# Mutating a minibinder against a DsbD N-terminal domain protein

The starting design was a 94-residue minibinder directed at a thiol:disulfide interchange protein DsbD N-terminal domain-containing protein from a Crocinitomicaceae bacterium.

Target: MQQKNRYKTLFALFLNLFCFSFFSQNNPVNWNIKLSDSSILFEAKIEKEWHLYAVYLPSPNDGPLPTIFEFNKSNNYSLKDSVTQAPPITHFDKDFGVEVSYYENEASFKQKIKISNDSRFKIVGNISYMCCNEQTCIPLYKDFSIAINQD

Starting design: MEREVTAEDLERIRELVKKIPDEEDRRAMEKVVEKIARGGKAYLLVFVRADDGSPDFDPEKMIFILDPDTGLRYVFHQPRDGSGNVKFQRFRKR

Structure prediction before any mutation:
Amino acid sequence: MQQKNRYKTLFALFLNLFCFSFFSQNNPVNWNIKLSDSSILFEAKIEKEWHLYAVYLPSPNDGPLPTIFEFNKSNNYSLKDSVTQAPPITHFDKDFGVEVSYYENEASFKQKIKISNDSRFKIVGNISYMCCNEQTCIPLYKDFSIAINQD
Amino acid sequence: MEREVTAEDLERIRELVKKIPDEEDRRAMEKVVEKIARGGKAYLLVFVRADDGSPDFDPEKMIFILDPDTGLRYVFHQPRDGSGNVKFQRFRKR
């Protein structure tokens, strides 16, 4: 029941998006993205009953879609090291048939950067992520832009 | 957003299938593509843009295909890291 209903419910909700812009408010994650100490801090507030999957998953080829942070290429900055994540909840998920790592309520991720000059510019990128509750999964995409060297 | 895979979708899917690095996964997806080409059914799930709820049909980000005959789910994911690689995931939902 849940497996069939999850996909049909998810698809039905997405099918209605053209008609009812209201599903922009059904995004279960509110992102706060900011520069802090030469790092970009990605903070997520996650609605009750929803799970946000981690960047690093125990079975990266067999399971839910991971959270992915992508940055547009620029001569004004570079990325340092891999993204780090707060400790997730890890358990075996019967619906996916593998161990998964995810967050409830909140999540935090950090990407170190190196700024190459003093000019004003924007760090532009996107977040691809998947959220599930007991009944449905939604794959989501969010653009972000962070102003650098602003007053 | 779920909808039935169309012939136009299939052309884009064929290009992504060529980029699947694992031969076994690539062959599995080629069988699904051939089924659709002969009139079989599969369903496309696309990303939702978080800011406005509109569907994002950019196959370079992610495509999720449910094959109702096998219960298998196929996900295409192309990172925007400049590599040109396609990550392909296959899993069964119980």

Binder residues 47 to 51 lay along the target's Pro139 to Asp143, joined by backbone hydrogen bonds and flanking salt bridges. Nearby, binder Phe91 rested on target Gly63 and Phe96, and binder Lys93 paired with target Asp95.

All structures and binding effects here are model predictions, which experiments might contradict. Each round was compared with the parent sequence, the best design up to that point.

## Round 1: Leu45 to Val, Lys61 to Arg, Gln89 to Asn

Binder Leu45 had no stable contact, Lys61 lay against target Tyr141, and Gln89 hydrogen-bonded to the backbone of target Pro60. Predicted binding was stronger, and all three mutations were kept. Arg61 and Asn89 preserved those contacts, while Val45 grazed target Pro139. The binder also shifted, its His77 gaining a hydrogen bond to target Glu70. No single mutation could be credited.

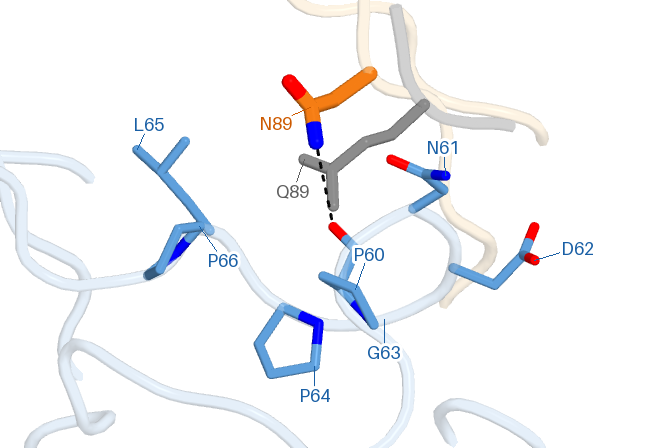
Gln89 to Asn beside target Pro60 to Pro66, with the old side chain gray, the new one orange and the target blue. Each close-up shows one of several predicted models, with close polar atoms joined by dashes; a bond that most other predictions lack is treated as absent in the text.

## Round 2: Arg80 to Lys

The binder's Arg80 only brushed target Glu70, Asn72 and their neighbors. The mutation was predicted to be tolerated, without benefit, so the parent sequence stayed. Lys80 formed a backbone hydrogen bond to Glu70; retaining the positive charge probably made the exchange mild.

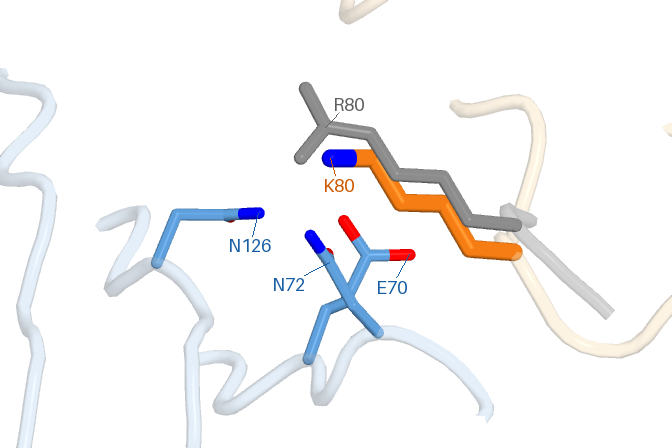
Arg80 to Lys near target Glu70, Asn72 and Asn126.

## Round 3: Phe91 to Tyr

Binder Phe91 sat on target Gly63, Phe96 and Met130. Predicted binding was essentially unchanged, and the mutation was set aside. Tyr91 traded Met130 for target Asp62 and Pro64, suggesting that either aromatic ring suited this patch.

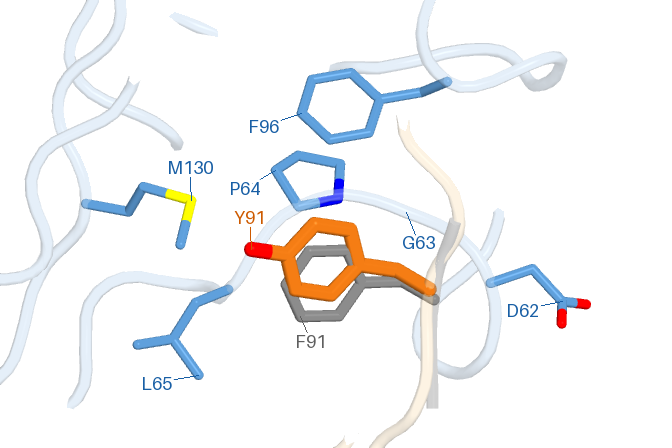
Phe91 to Tyr among target Gly63, Pro64, Phe96 and Met130.

## Round 4: Val46 to Leu, Arg80 to Lys, Phe91 to Tyr

Binder Val46 grazed target Pro139, Arg80 skimmed the target's Glu70 region, and Phe91 covered target Gly63, Phe96 and Met130. The combination was computed to be favorable and became the parent sequence. Lys80 hydrogen-bonded to target Glu70 and Asn72, while Leu46 and Tyr91 kept their predecessors' contacts. Since the mutations at 80 and 91 had each been neutral, the gain may have come from Leu46 or from their combined action.

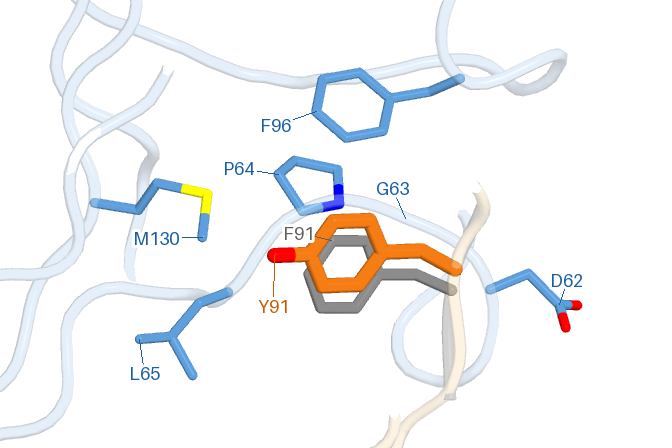
Phe91 to Tyr with target Gly63, Phe96 and Met130.

## Round 5: Met62 to Phe

Binder Met62 leaned on target Ser128. The mutation was computed to be neutral and was not retained. Phe62 met the same serine, a small polar residue that presumably offered a larger ring little extra.

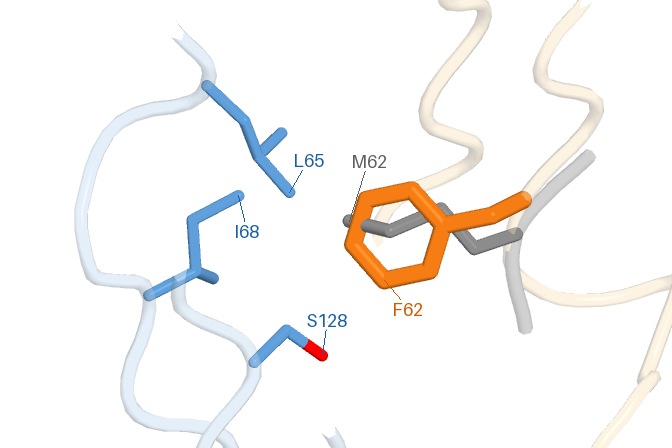
Met62 to Phe near target Leu65, Ile68 and Ser128.

## Round 6: Phe76 to Leu

Phe76, in a binder strand, made no lasting contact with the target. Its replacement was predicted to be advantageous and was carried forward. Leu76 also stayed clear, while binder Arg94 exchanged a salt bridge to target Asp95 for backbone hydrogen bonding. Any benefit was probably indirect, and the contacts did not explain it.

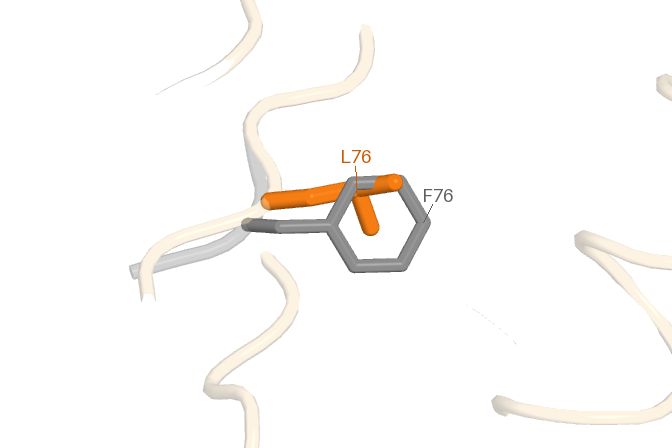
Phe76 to Leu, with no target residue close enough to draw.

## Round 7: Val48 to Pro

Binder Val48 packed against target Ile138 and Leu140, and its backbone hydrogen-bonded to target Pro139 and Tyr141. Proline was predicted to be severely damaging and was rejected. The model could no longer place the binder reliably. Proline lacks an amide hydrogen and fits strands poorly, so it probably broke the pairing between the chains.

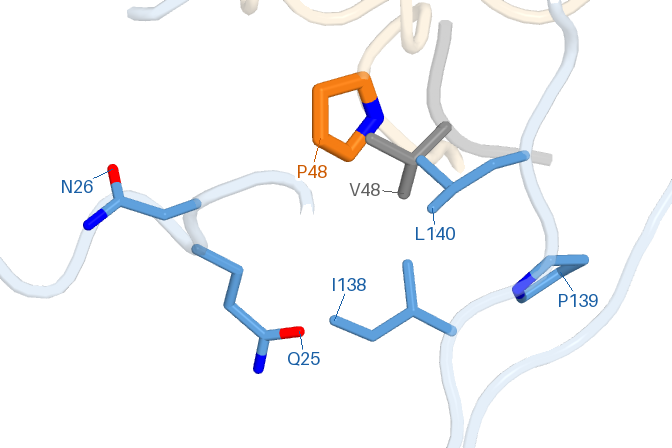
Val48 to Pro beside target Ile138, Pro139 and Leu140.

## Round 8: Phe64 to Arg

The ring of binder Phe64 lay on target Met130 and Pro139. Predicted binding became much weaker, and the parent sequence stood. Arg64 reached Pro139 but lost Met130. A charged group was likely a poor substitute for a ring on this nonpolar surface.

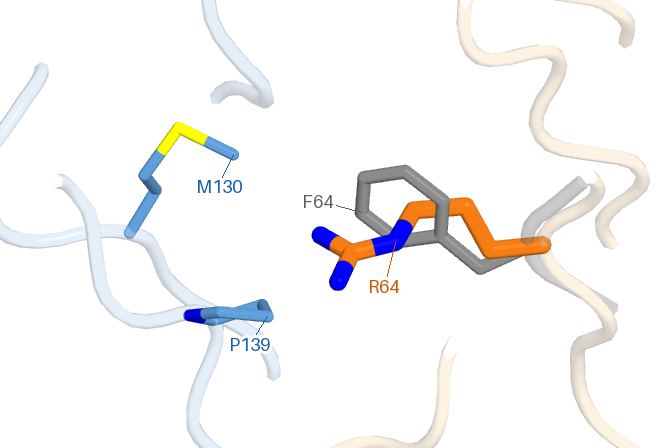
Phe64 to Arg near target Met130 and Pro139, with the old binder laid onto the new pose.

## Round 9: Val75 to Ile

Binder Val75 made only glancing contact with target Leu65. This mutation was computed to be favorable and was adopted. Ile75 packed against Leu65, its extra carbon apparently closing a gap while preserving the branched shape that suits a strand.

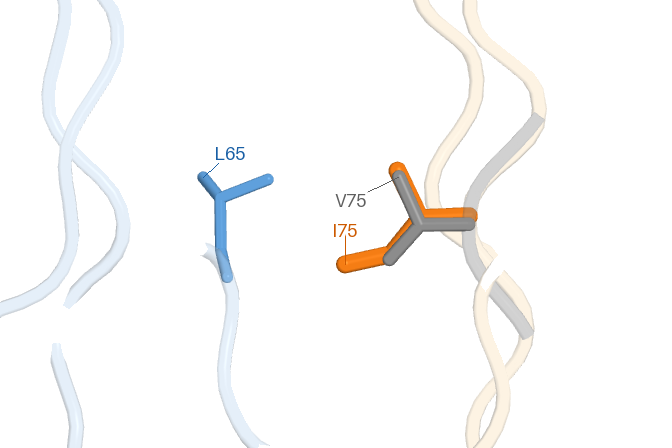
Val75 to Ile beside target Leu65.

## Round 10: Leu46 to Val, Phe47 to Trp, Arg49 to Pro

Binder Leu46 brushed target Pro139; Phe47 nestled among target Leu65, Pro139, Leu140 and Tyr141; and Arg49 formed a salt bridge with target Asp143. The set was computed to be highly unfavorable and was discarded. No dependable binding arrangement emerged. Proline may have distorted the pairing strand, or tryptophan may have crowded its site, but the effects could not be separated.

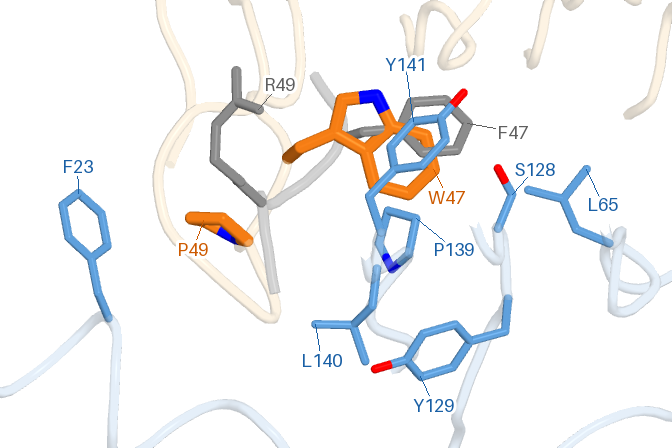
Phe47 to Trp and Arg49 to Pro near target Leu65 and Pro139 to Tyr141.

## Round 11: Ala28 to Leu

Ala28 sat in a binder helix without a steady target contact. Predicted binding was weaker with leucine, so alanine stayed. Leu28 did not engage the target either; its bulk may have disturbed the binder's own packing.

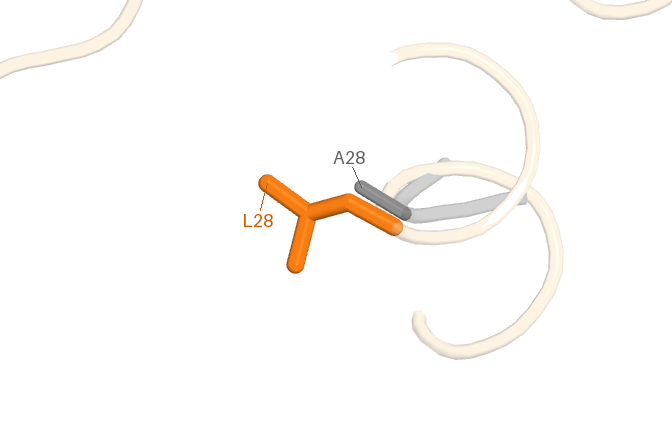
Ala28 to Leu, with no target residue within drawing range.

## Round 12: Leu46 to Val

Binder Leu46 lightly touched target Pro139. Reverting it alone was predicted to be damaging, and leucine remained. Val46 touched Pro139 just as lightly, leaving the difference unexplained, but the result supported a role for Leu46 in round 4.

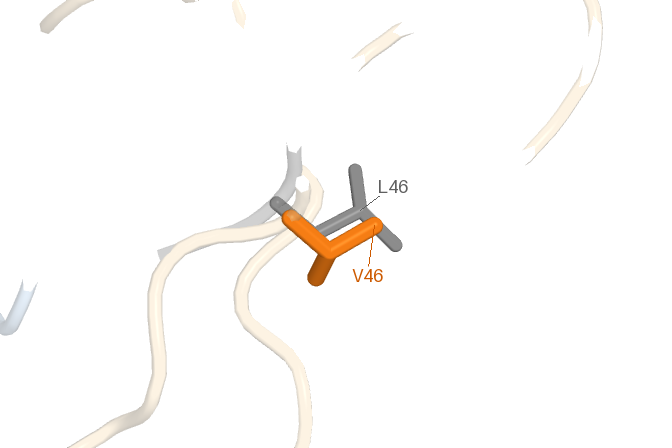
Leu46 to Val, with no target residue near enough to show.

## Round 13: Phe47 to Val, Ala50 to Tyr, Phe88 to Asn

Binder Phe47 packed on target Leu65 and Pro139 to Tyr141. Binder Ala50 touched target Lys142 and made backbone hydrogen bonds to target Asn27 and Tyr141, while binder Phe88 grazed target Asn61. Predicted binding was far weaker, and none of the mutations was kept. The binder's placement became uncertain. Lost packing at 47, crowding at 50 or a less stable fold from the change at 88 could each have contributed.

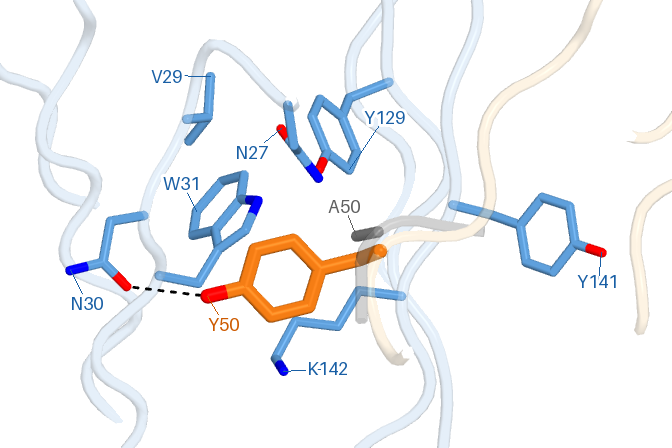
Ala50 to Tyr near target Asn27, Trp31, Tyr141 and Lys142.

## Round 14: Thr70 to Glu

Thr70, in a binder loop, had no persistent target contact. The mutation was computed to be strongly unfavorable and was dropped. The new glutamate made no contact either, but binder Phe64 lost target Pro139, Tyr91 lost target Pro64, and Arg61 lost its hydrogen bond to target Ser128. Threonine may have held the loop in a shape that supported these residues.

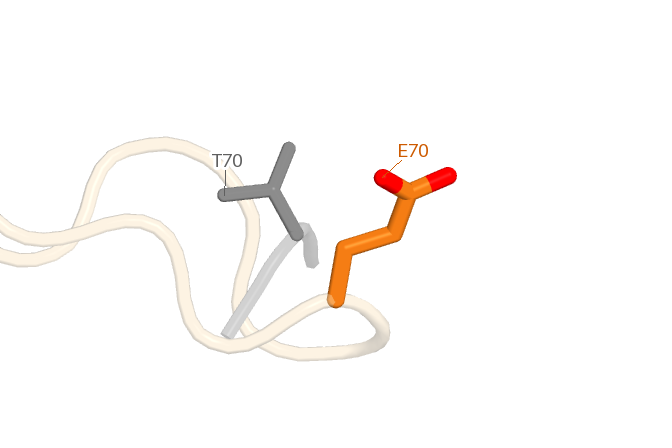
Thr70 to Glu, with no target residue close enough to appear.

## Round 15: Met62 to Ala

Binder Met62 now rested on target Leu65. Predicted binding was stronger with alanine, which entered the parent sequence. Ala62 had no steady contact, but binder Arg61 gained packing on target Ser128, Phe64 on target Leu65, and Ile75 on target Pro64, although some hydrogen bonds elsewhere disappeared. Given that phenylalanine had been neutral, removing bulk here may have let neighboring residues settle closer.

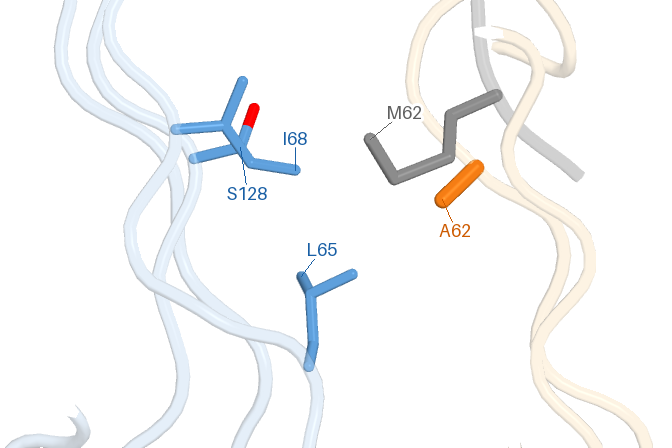
Met62 to Ala near target Leu65, Ile68 and Ser128.

## Round 16: Arg61 to Leu, Ile75 to Val, Lys80 to Leu

Binder Arg61 lay against target Ser128 and Tyr141, Ile75 met target Pro64, and Lys80 formed a salt bridge with target Glu70. Together the mutations were predicted to be very damaging and were rejected. The model found no convincing complex. Losing two positive charges and trimming a packing side chain may all have mattered, though their shares were unresolved.

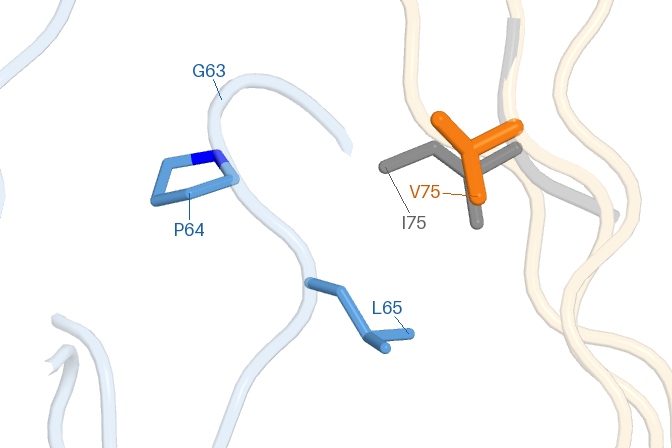
Ile75 to Val near target Gly63, Pro64 and Leu65, with the variant laid onto the earlier design's pose.

## The final design

The best design came from round 15, with a confidently modelled interface and much stronger predicted binding than the start. It carried Val45, Leu46, Arg61, Ala62, Ile75, Leu76, Lys80, Asn89 and Tyr91.

Final design: MEREVTAEDLERIRELVKKIPDEEDRRAMEKVVEKIARGGKAYLVLFVRADDGSPDFDPERAIFILDPDTGLRYILHQPKDGSGNVKFNRYRKR

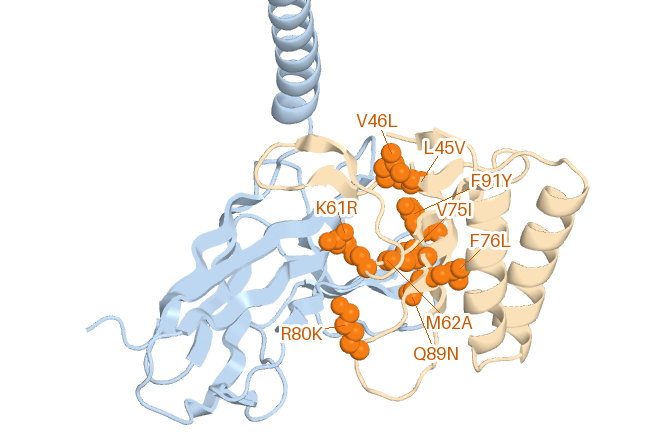
The final complex, with the target pale blue, the binder pale orange and side chains that differ from the start as orange spheres.

## What the predictions favor

The predictions favor a binder strand paired with target Pro139 to Tyr141 through the backbones of Val48 and Ala50. Around it, they favor nonpolar binder side chains: Phe47 and Phe64 over target Leu65 and Pro139, isoleucine at 75 beside target Pro64 and Leu65, and either aromatic ring at 91 against target Phe96 and Met130. At the rim, binder Asp51, Lys80 and Lys93 complement the charges of target Lys142, Glu70 and Asp95, and binder Arg61 lies on target Tyr141, although their individual worth was not established.

Binder positions with little or no contact also matter, with leucine preferred at 46 and 76, alanine at 28 and 62, and threonine at 70. The predictions argue most strongly against proline in the pairing strand, arginine on the nonpolar patch at 64, and glutamate at binder position 70.